Our target is a bacterial spermidine acetyltransferase, with this sequence: MVTLIDINKDNWEICAELSVSDVQAQFIASNLYSIAEVQFLPSFKLKGISYNNELAGMVMYGIDPDDGNYWIYRFMIDVFFQGKGIGKQAMALVIDDIKANNHQHIPLLIVGYHQDNKLAHYFYQRSGFNFQRVADWGENIAQLQLV

And here is the 74-residue minibinder we start from: RLFSEADKREVLAKLKKAWEAMKPIIKKYKGKNDAESIEQLREELEEELKKTFSGDQYEGFAKALLNAIVDLVR

This is the structural model for those sequences.
């Protein structure tokens, strides 16, 4: 059973220890970076991804202060929890939470991922994101319609 | 963004080092919620973060991380 949970005093150390493979780590900021980063992003949520009452991943999402779209800034599943469909279920929960709170009718959810990160590309494509462009800083930009 | 992509790689390497240094400090104070213990934890973590994140360009990030950890352990 996959759920989104708060990061709190009982699980933040476990969250900080979650990791992807060494190859994937080239493309994905550590969770400790996200714990610090979210302090600067007041409309963002940082959530744990729980699988059968175990912390299996983390996601950080909200309304981007620069462009006003929804963004997922980070989405990770720990290497030992990968390949079990957890990411797909967690993404559906994130999209549902965004839609339920989207009272301003913001039309887009955006992701950016490294051009060499083929796993991320396939994951987002299968999650309903459509590639749009390469950003000035070099990432692939993909979007999903919320409305 | 807090950092450029190039600077972010350096920050992430520093974070890995800082985390390894902070883990034994966090363990030392686990379950100690009195004000004196929380202040000592903050001071020890801050010392490690200053070693790893020397320079004015990191001050905001290091302070945010310190405050987040202290809030989470409280």

The site is largely helical. Along the target's helices we find aromatic and aliphatic residues, including Trp12, Leu32, Tyr33, Ile35, Ala36 and Phe40, mixed with Gln39 and the acids Glu13, Glu17 and Glu37. Loops contribute Ile7, Asn8, Ala29 and Ser30, and strands bring in Arg74 and Glu139. The binder meets this surface mainly with its first and third helices.

Every structure and binding outcome we discuss is computed, and none is measured. We compare each design with the best one so far, which I call the reference, and at the outset that is the starting sequence.

We begin on the binder's third helix, with Leu72Glu. In this variant, the predicted interaction with the target is greatly weakened. The leucine rests against the target's Ile7, Asn8 and Trp12, and with glutamate in its place the binder has no reliable position on the target. We therefore have no new contacts to inspect, but a carboxylate pressed against an isoleucine and an indole ring would give up water for little in return, which is a plausible cause.

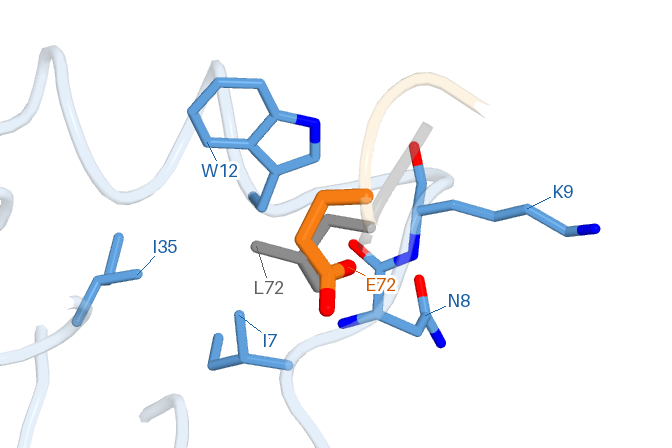
Leu72Glu beside the target's Ile7, Asn8, Trp12 and Ile35, with the old side chain in gray, the new one in orange and the target's residues in blue. Dashes in these pictures mark polar contacts in a single prediction; some don't hold up in repeat predictions, and the text doesn't count them.

The next design combines Met22Ile, in the first helix, with Leu65Ala, in the third. Together they are predicted to impair binding severely. Met22 has no lasting contact with the target, whereas Leu65 lies against the target's Leu32 and Ala36. The mutant's placement is too uncertain to read. Alanine could leave a hollow in that hydrophobic contact, but the isoleucine could also disturb the binder's own fold, and we cannot separate the two.

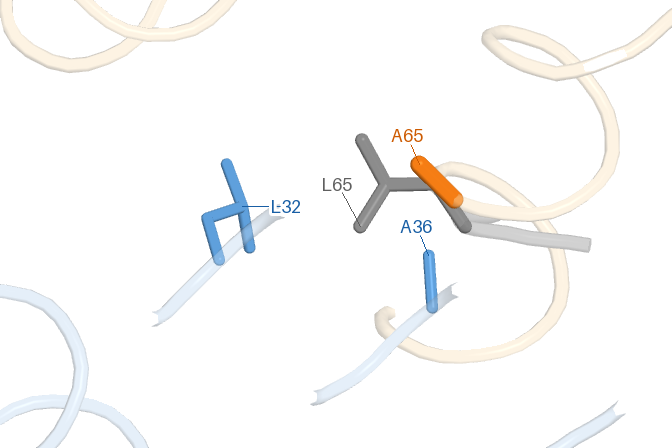
Leu65Ala with the target's Leu32 and Ala36.

Now take Phe61Gln, also in the third helix. The modelled association with the target is far weaker than in the reference. The phenylalanine ring sits against the target's Tyr33 and Ala36, offering them a broad nonpolar face. Glutamine is flexible and ends in a polar amide, so it is likely a poor substitute for that face, and no convincing bound arrangement emerges.

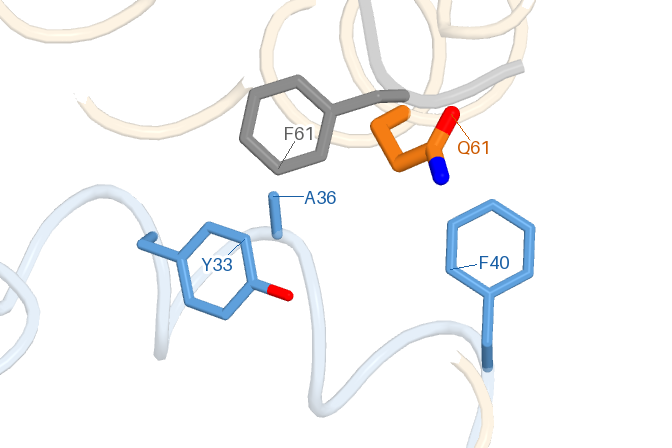
Phe61Gln with the target's Tyr33, Ala36 and Phe40.

Under Lys23Ala and Leu65Val together, predicted affinity for the target goes down sharply. Lys23, in the first helix, forms a salt bridge with the target's Glu17, which alanine cannot make. Valine keeps position 65 hydrophobic, but has less reach toward the target's Leu32 and Ala36 and is less comfortable in a helix. The complex is left poorly defined, and either mutation, or both, could be responsible.

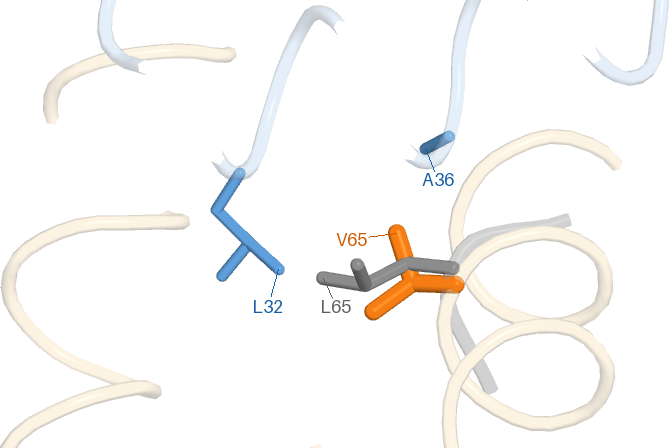
Leu65Val with the target's Leu32 and Ala36.

Further along the third helix comes Ile69Tyr. This variant is expected to bind much less tightly than the reference. Ile69 is part of a cluster of binder side chains around the target's Trp12, along with Trp19, Ile26, Leu72 and Val73. With tyrosine there, we get no trustworthy picture of the complex. My inference is that a long, rigid ring with a hydroxyl at its tip does not fit the space that the compact isoleucine fills.

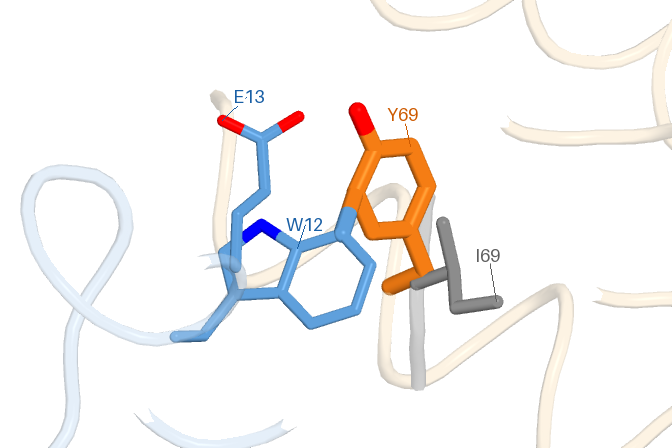
Ile69Tyr with the target's Trp12 and Glu13.

We return to position 61 with Phe61Ser. Introducing it greatly decreases the binder's predicted affinity. Serine is small and polar, with almost nothing to lay against the target's Tyr33 and Ala36 where the ring used to be. As with glutamine, the binder finds no clear seat, which fits the idea that this spot depends on what phenylalanine covers.

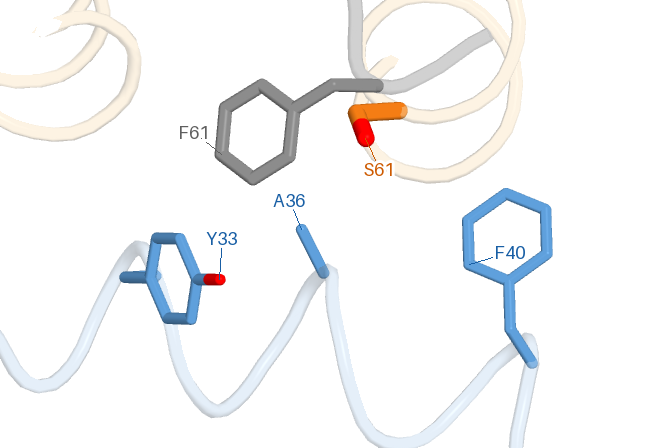
Phe61Ser with the target's Tyr33, Ala36 and Phe40.

Next is Ala68Glu, in the third helix. Here the computed interaction with the target is substantially weakened. The alanine touches the target's Gln39, and so does the glutamate, while the binder's Ala64 loses its own contact with Gln39. That is a small change for so large an effect, and the contacts don't really explain it. One possibility is that the spot is too enclosed for a charged group that gains no salt bridge.

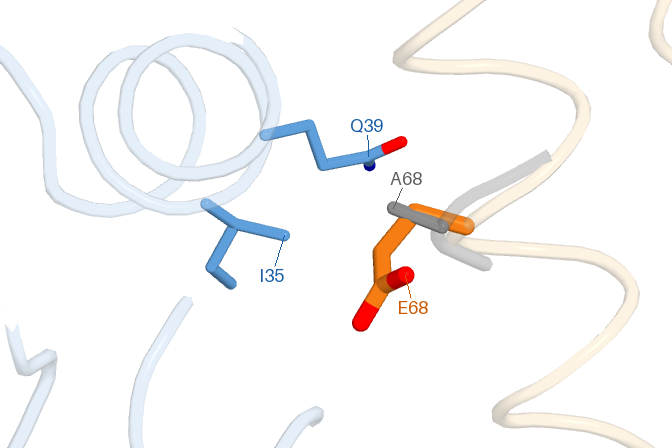
Ala68Glu with the target's Ile35 and Gln39.

Then we have Glu5Phe with Ala64Pro. The pair is expected to do serious harm to binding. Glu5, early in the first helix, sits near the target's Glu139, a like charge that phenylalanine would remove. Ala64 nestles against the target's Gln39 and Phe40. The mutant cannot be placed with any certainty. Proline is the natural suspect, because it lacks the backbone NH that a helix needs for hydrogen bonding, but this design does not test it alone.

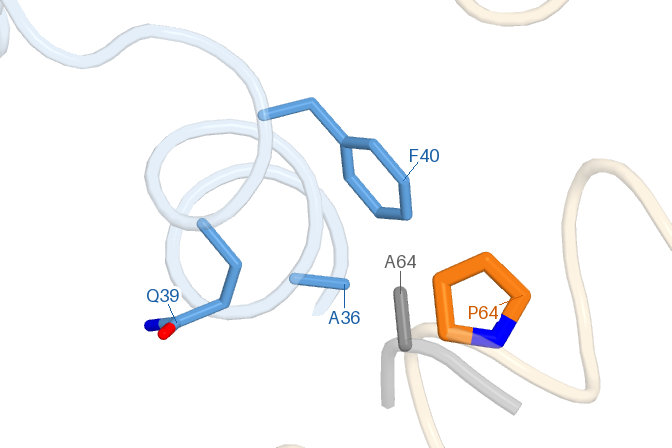
Ala64Pro with the target's Ala36, Gln39 and Phe40.

Now consider Phe61Trp. The predicted hold on the target is much weaker than in the reference. Tryptophan keeps the aromatic character that phenylalanine presents to the target's Tyr33 and Ala36, yet the binding geometry is again unresolved. Taking glutamine, serine and tryptophan together, we can infer that the position cares about size and shape as well as hydrophobicity, and that the double ring may simply be too large.

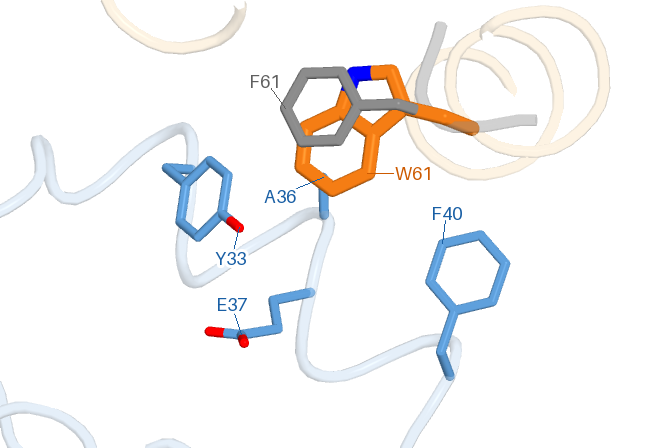
Phe61Trp with the target's Tyr33, Ala36, Glu37 and Phe40.

Under Leu72Met, computed affinity goes down. Methionine keeps the leucine's contact with the target's Trp12 and picks up Ile35, but lets go of Ile7 and Asn8. The loss is milder than with glutamate, as we might expect for a side chain that stays nonpolar. Still, the branched leucine seems to fill this corner between loop and helix better than a flexible, unbranched chain does.

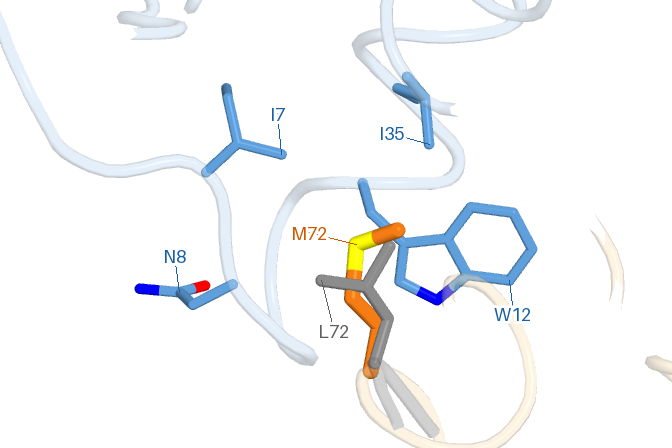
Leu72Met with the target's Ile7, Asn8, Trp12 and Ile35.

The next design pairs Lys8Asn with Leu65Phe. This variant is predicted to bind far less tightly than the reference. Lys8, in the first helix, leans on the target's Tyr33 and lies close to the similarly charged Arg74. Asparagine would remove that charge and shorten the side chain, while phenylalanine would put more bulk against the target's Leu32 and Ala36. No dependable complex results. Every design that replaces Leu65 has fared badly, though always with a second mutation present.

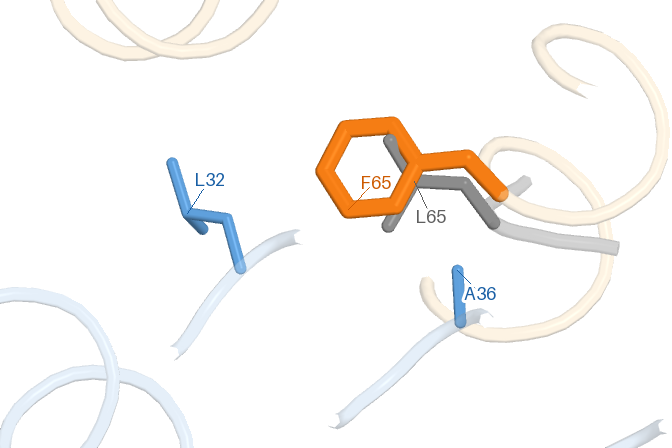
Leu65Phe with the target's Leu32 and Ala36.

What about Lys8Trp? Introducing it into the binder lowers predicted affinity by a wide margin. The tryptophan keeps the contact with the target's Tyr33, adds Ala29, and no longer sets a positive charge beside Arg74. All of that sounds favorable, so the contacts do not account for the result. We can say that removing the repulsion and adding nonpolar surface is no guarantee of a gain here.

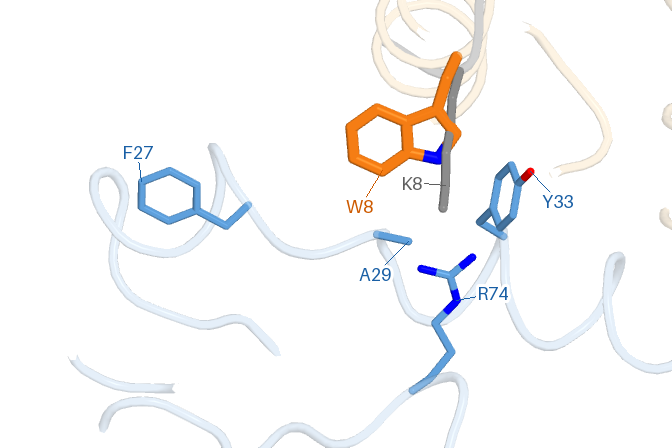
Lys8Trp with the target's Phe27, Ala29, Tyr33 and Arg74.

Later in the first helix we have Lys23Glu. In this variant, the modelled interaction with the target is heavily weakened. The lysine's salt bridge to the target's Glu17 gives way to two carboxylates facing each other. Trading attraction for repulsion is the likely cause, and since this mutation stands alone, it gives us direct evidence that position 23 matters.

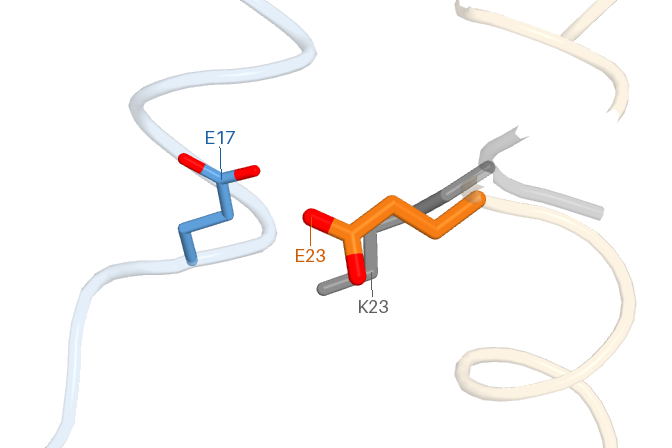
Lys23Glu with the target's Glu17.

We make the same substitution at another position with Lys8Glu. This mutation is predicted to improve binding. Where lysine faced the target's Arg74 with a like charge, glutamate forms a salt bridge. It also stays against Tyr33 and gains a hydrogen bond to it. Set beside the tryptophan result, this suggests that the benefit comes from giving the arginine a complementary partner. We carry Lys8Glu forward, and this design becomes the reference.

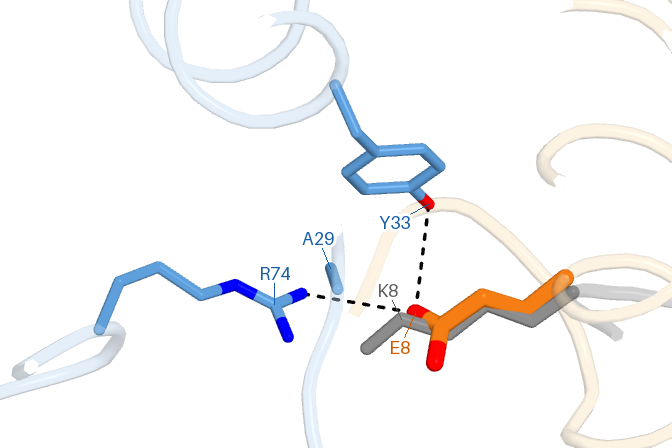
Lys8Glu with the target's Ala29, Tyr33 and Arg74.

On that background we add Leu12Asp and Leu15Val, both in the first helix. The predicted association with the target is stronger than in the reference. Leu12 lies against the target's Ala29, Ser30 and Tyr33. Aspartate keeps those neighbors and adds hydrogen bonds to Ser30, including its backbone. Valine at 15 preserves the leucine's contacts with the target's Leu32 and Tyr33.

There are shifts elsewhere too. The binder's Phe61 now reaches the target's Glu37, and Phe3 leaves Tyr33. The binder's Glu8 loses its hydrogen bond to Tyr33 and comes near the like charge of Glu37. The bonds to Ser30 are an appealing explanation for the net gain, since a loop can offer backbone groups that a helix keeps occupied, but neither mutation is tested alone. Both go into the new reference.

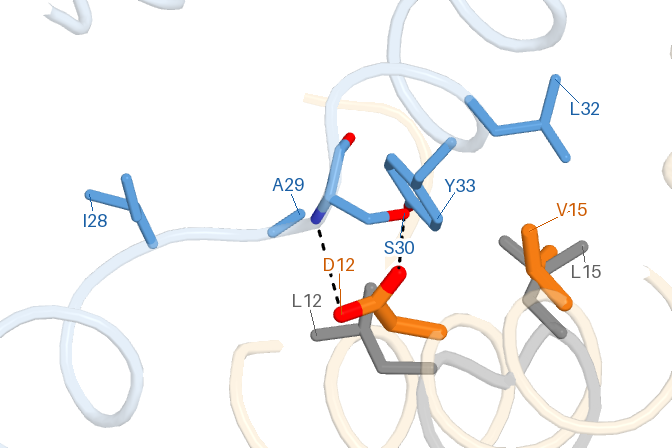
Leu12Asp and Leu15Val with the target's Ile28, Ala29, Ser30, Leu32 and Tyr33.

Under Val11Ala and Gly60Ala, expected affinity holds roughly steady. In the first helix, alanine at 11 still touches the target's Tyr33, as valine does. In the third, position 60 only grazes the target's Phe40, whether it is glycine or alanine. With the contacts essentially intact, both positions appear to tolerate these small changes, and we keep the reference as it is.

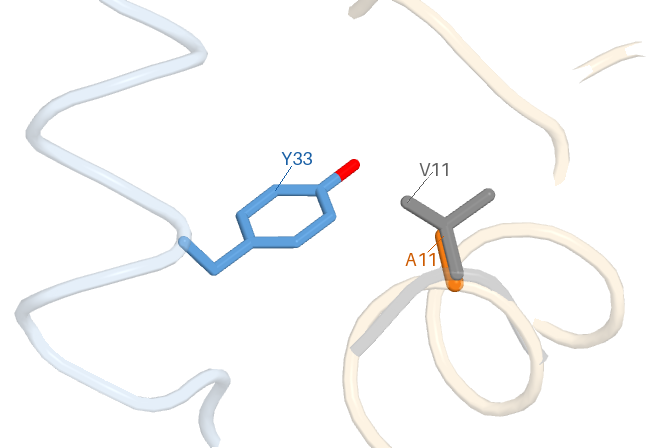
Val11Ala with the target's Tyr33.

Now Trp19Leu, in the first helix. The variant is computed to bind less tightly than the reference. The tryptophan spans the target's Trp12, Ala16, Glu17 and Leu32, and it hydrogen bonds to Glu17. Leucine retains only Leu32. It is still hydrophobic, but it has neither the breadth of the indole nor its NH donor, which likely explains the loss. Trp19 stays.

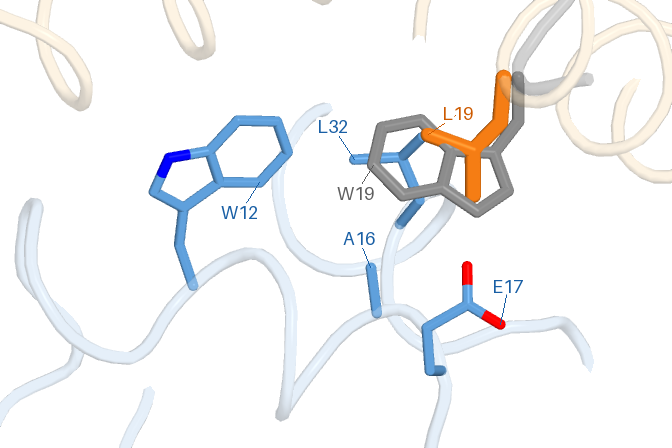
Trp19Leu with the target's Trp12, Ala16, Glu17 and Leu32.

Introducing Asp71Glu into the third helix leaves predicted affinity about the same. Neither acid makes a persistent contact with the target, and the charge is conserved. The neighboring Leu72 slips away from the target's Ile7, with no evident cost, so that contact alone may not count for much. The mutation is not carried forward.

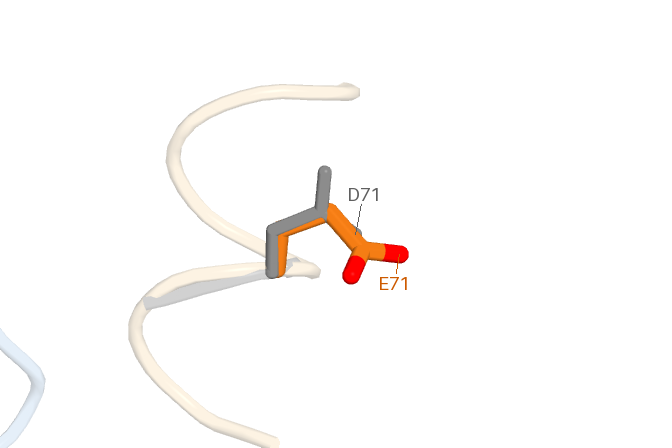
Asp71Glu, with no target residue close enough to be drawn.

Next we combine Glu36Ala, in the binder's second helix, with Ala68Val. The modelled interaction with the target is largely preserved. Binder position 36 stays clear of the target in both forms. Valine at 68 keeps the target's Gln39 and adds Ile35, while the binder's Ala64 loses Gln39 and Leu72 loses Ile7, so gains and losses may balance. Notice that Ala64 also lost Gln39 with Ala68Glu, which makes glutamate's charge or length a likelier cause of that earlier drop. The reference is unchanged.

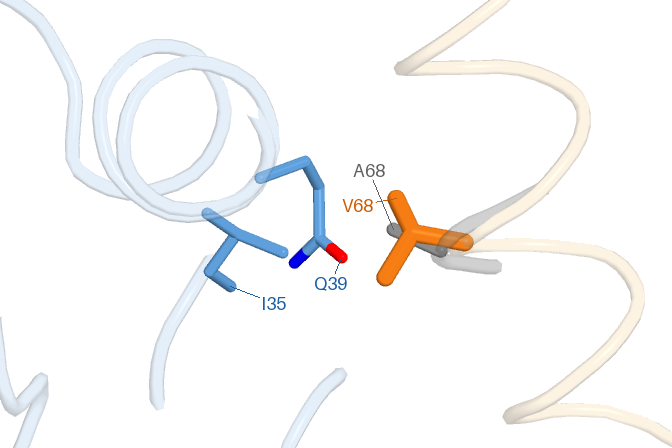
Ala68Val with the target's Ile35 and Gln39.

That leaves us with the best design overall, which carries Lys8Glu, Leu12Asp and Leu15Val: RLFSEADEREVDAKVKKAWEAMKPIIKKYKGKNDAESIEQLREELEEELKKTFSGDQYEGFAKALLNAIVDLVR

It is predicted to bind better than the starting design, and its modelled interface is well defined. Some unmutated binder residues have new partners as well: Arg1 forms a salt bridge with the target's Glu139, Glu5 hydrogen bonds to His114, and Lys16 touches Ser30.

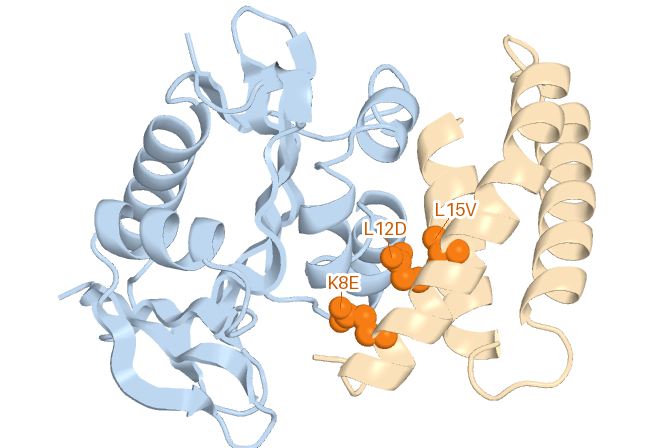
The whole final complex, with the target in pale blue, the binder in pale orange and the side chains that differ from the start as orange spheres.

So what does this target want? The predictions favor a closely fitted hydrophobic center. On the binder, that means phenylalanine at 61 against the target's Tyr33 and Ala36, isoleucine at 69 and leucine at 72 around Trp12, and tryptophan at 19 reaching from Trp12 to Glu17 and Leu32. Leucine at 65 and alanine at 64 also look worth keeping, although that evidence comes only from paired mutations.

Around this center, the predictions favor matched polar partners: glutamate at 8 for the target's Arg74, lysine at 23 for Glu17, and aspartate at 12 for Ser30, the last supported only in company with valine at 15. Binder positions 11, 36, 60 and 71 appear to have some freedom, and 68 accepts a small nonpolar residue. The predictions argue against acids at 23, 68 and 72, polar replacements at 61, larger aromatics at 8, 61 and 69, and probably proline within the third helix. On this surface, they favor the side chain whose shape and charge match its particular neighbors.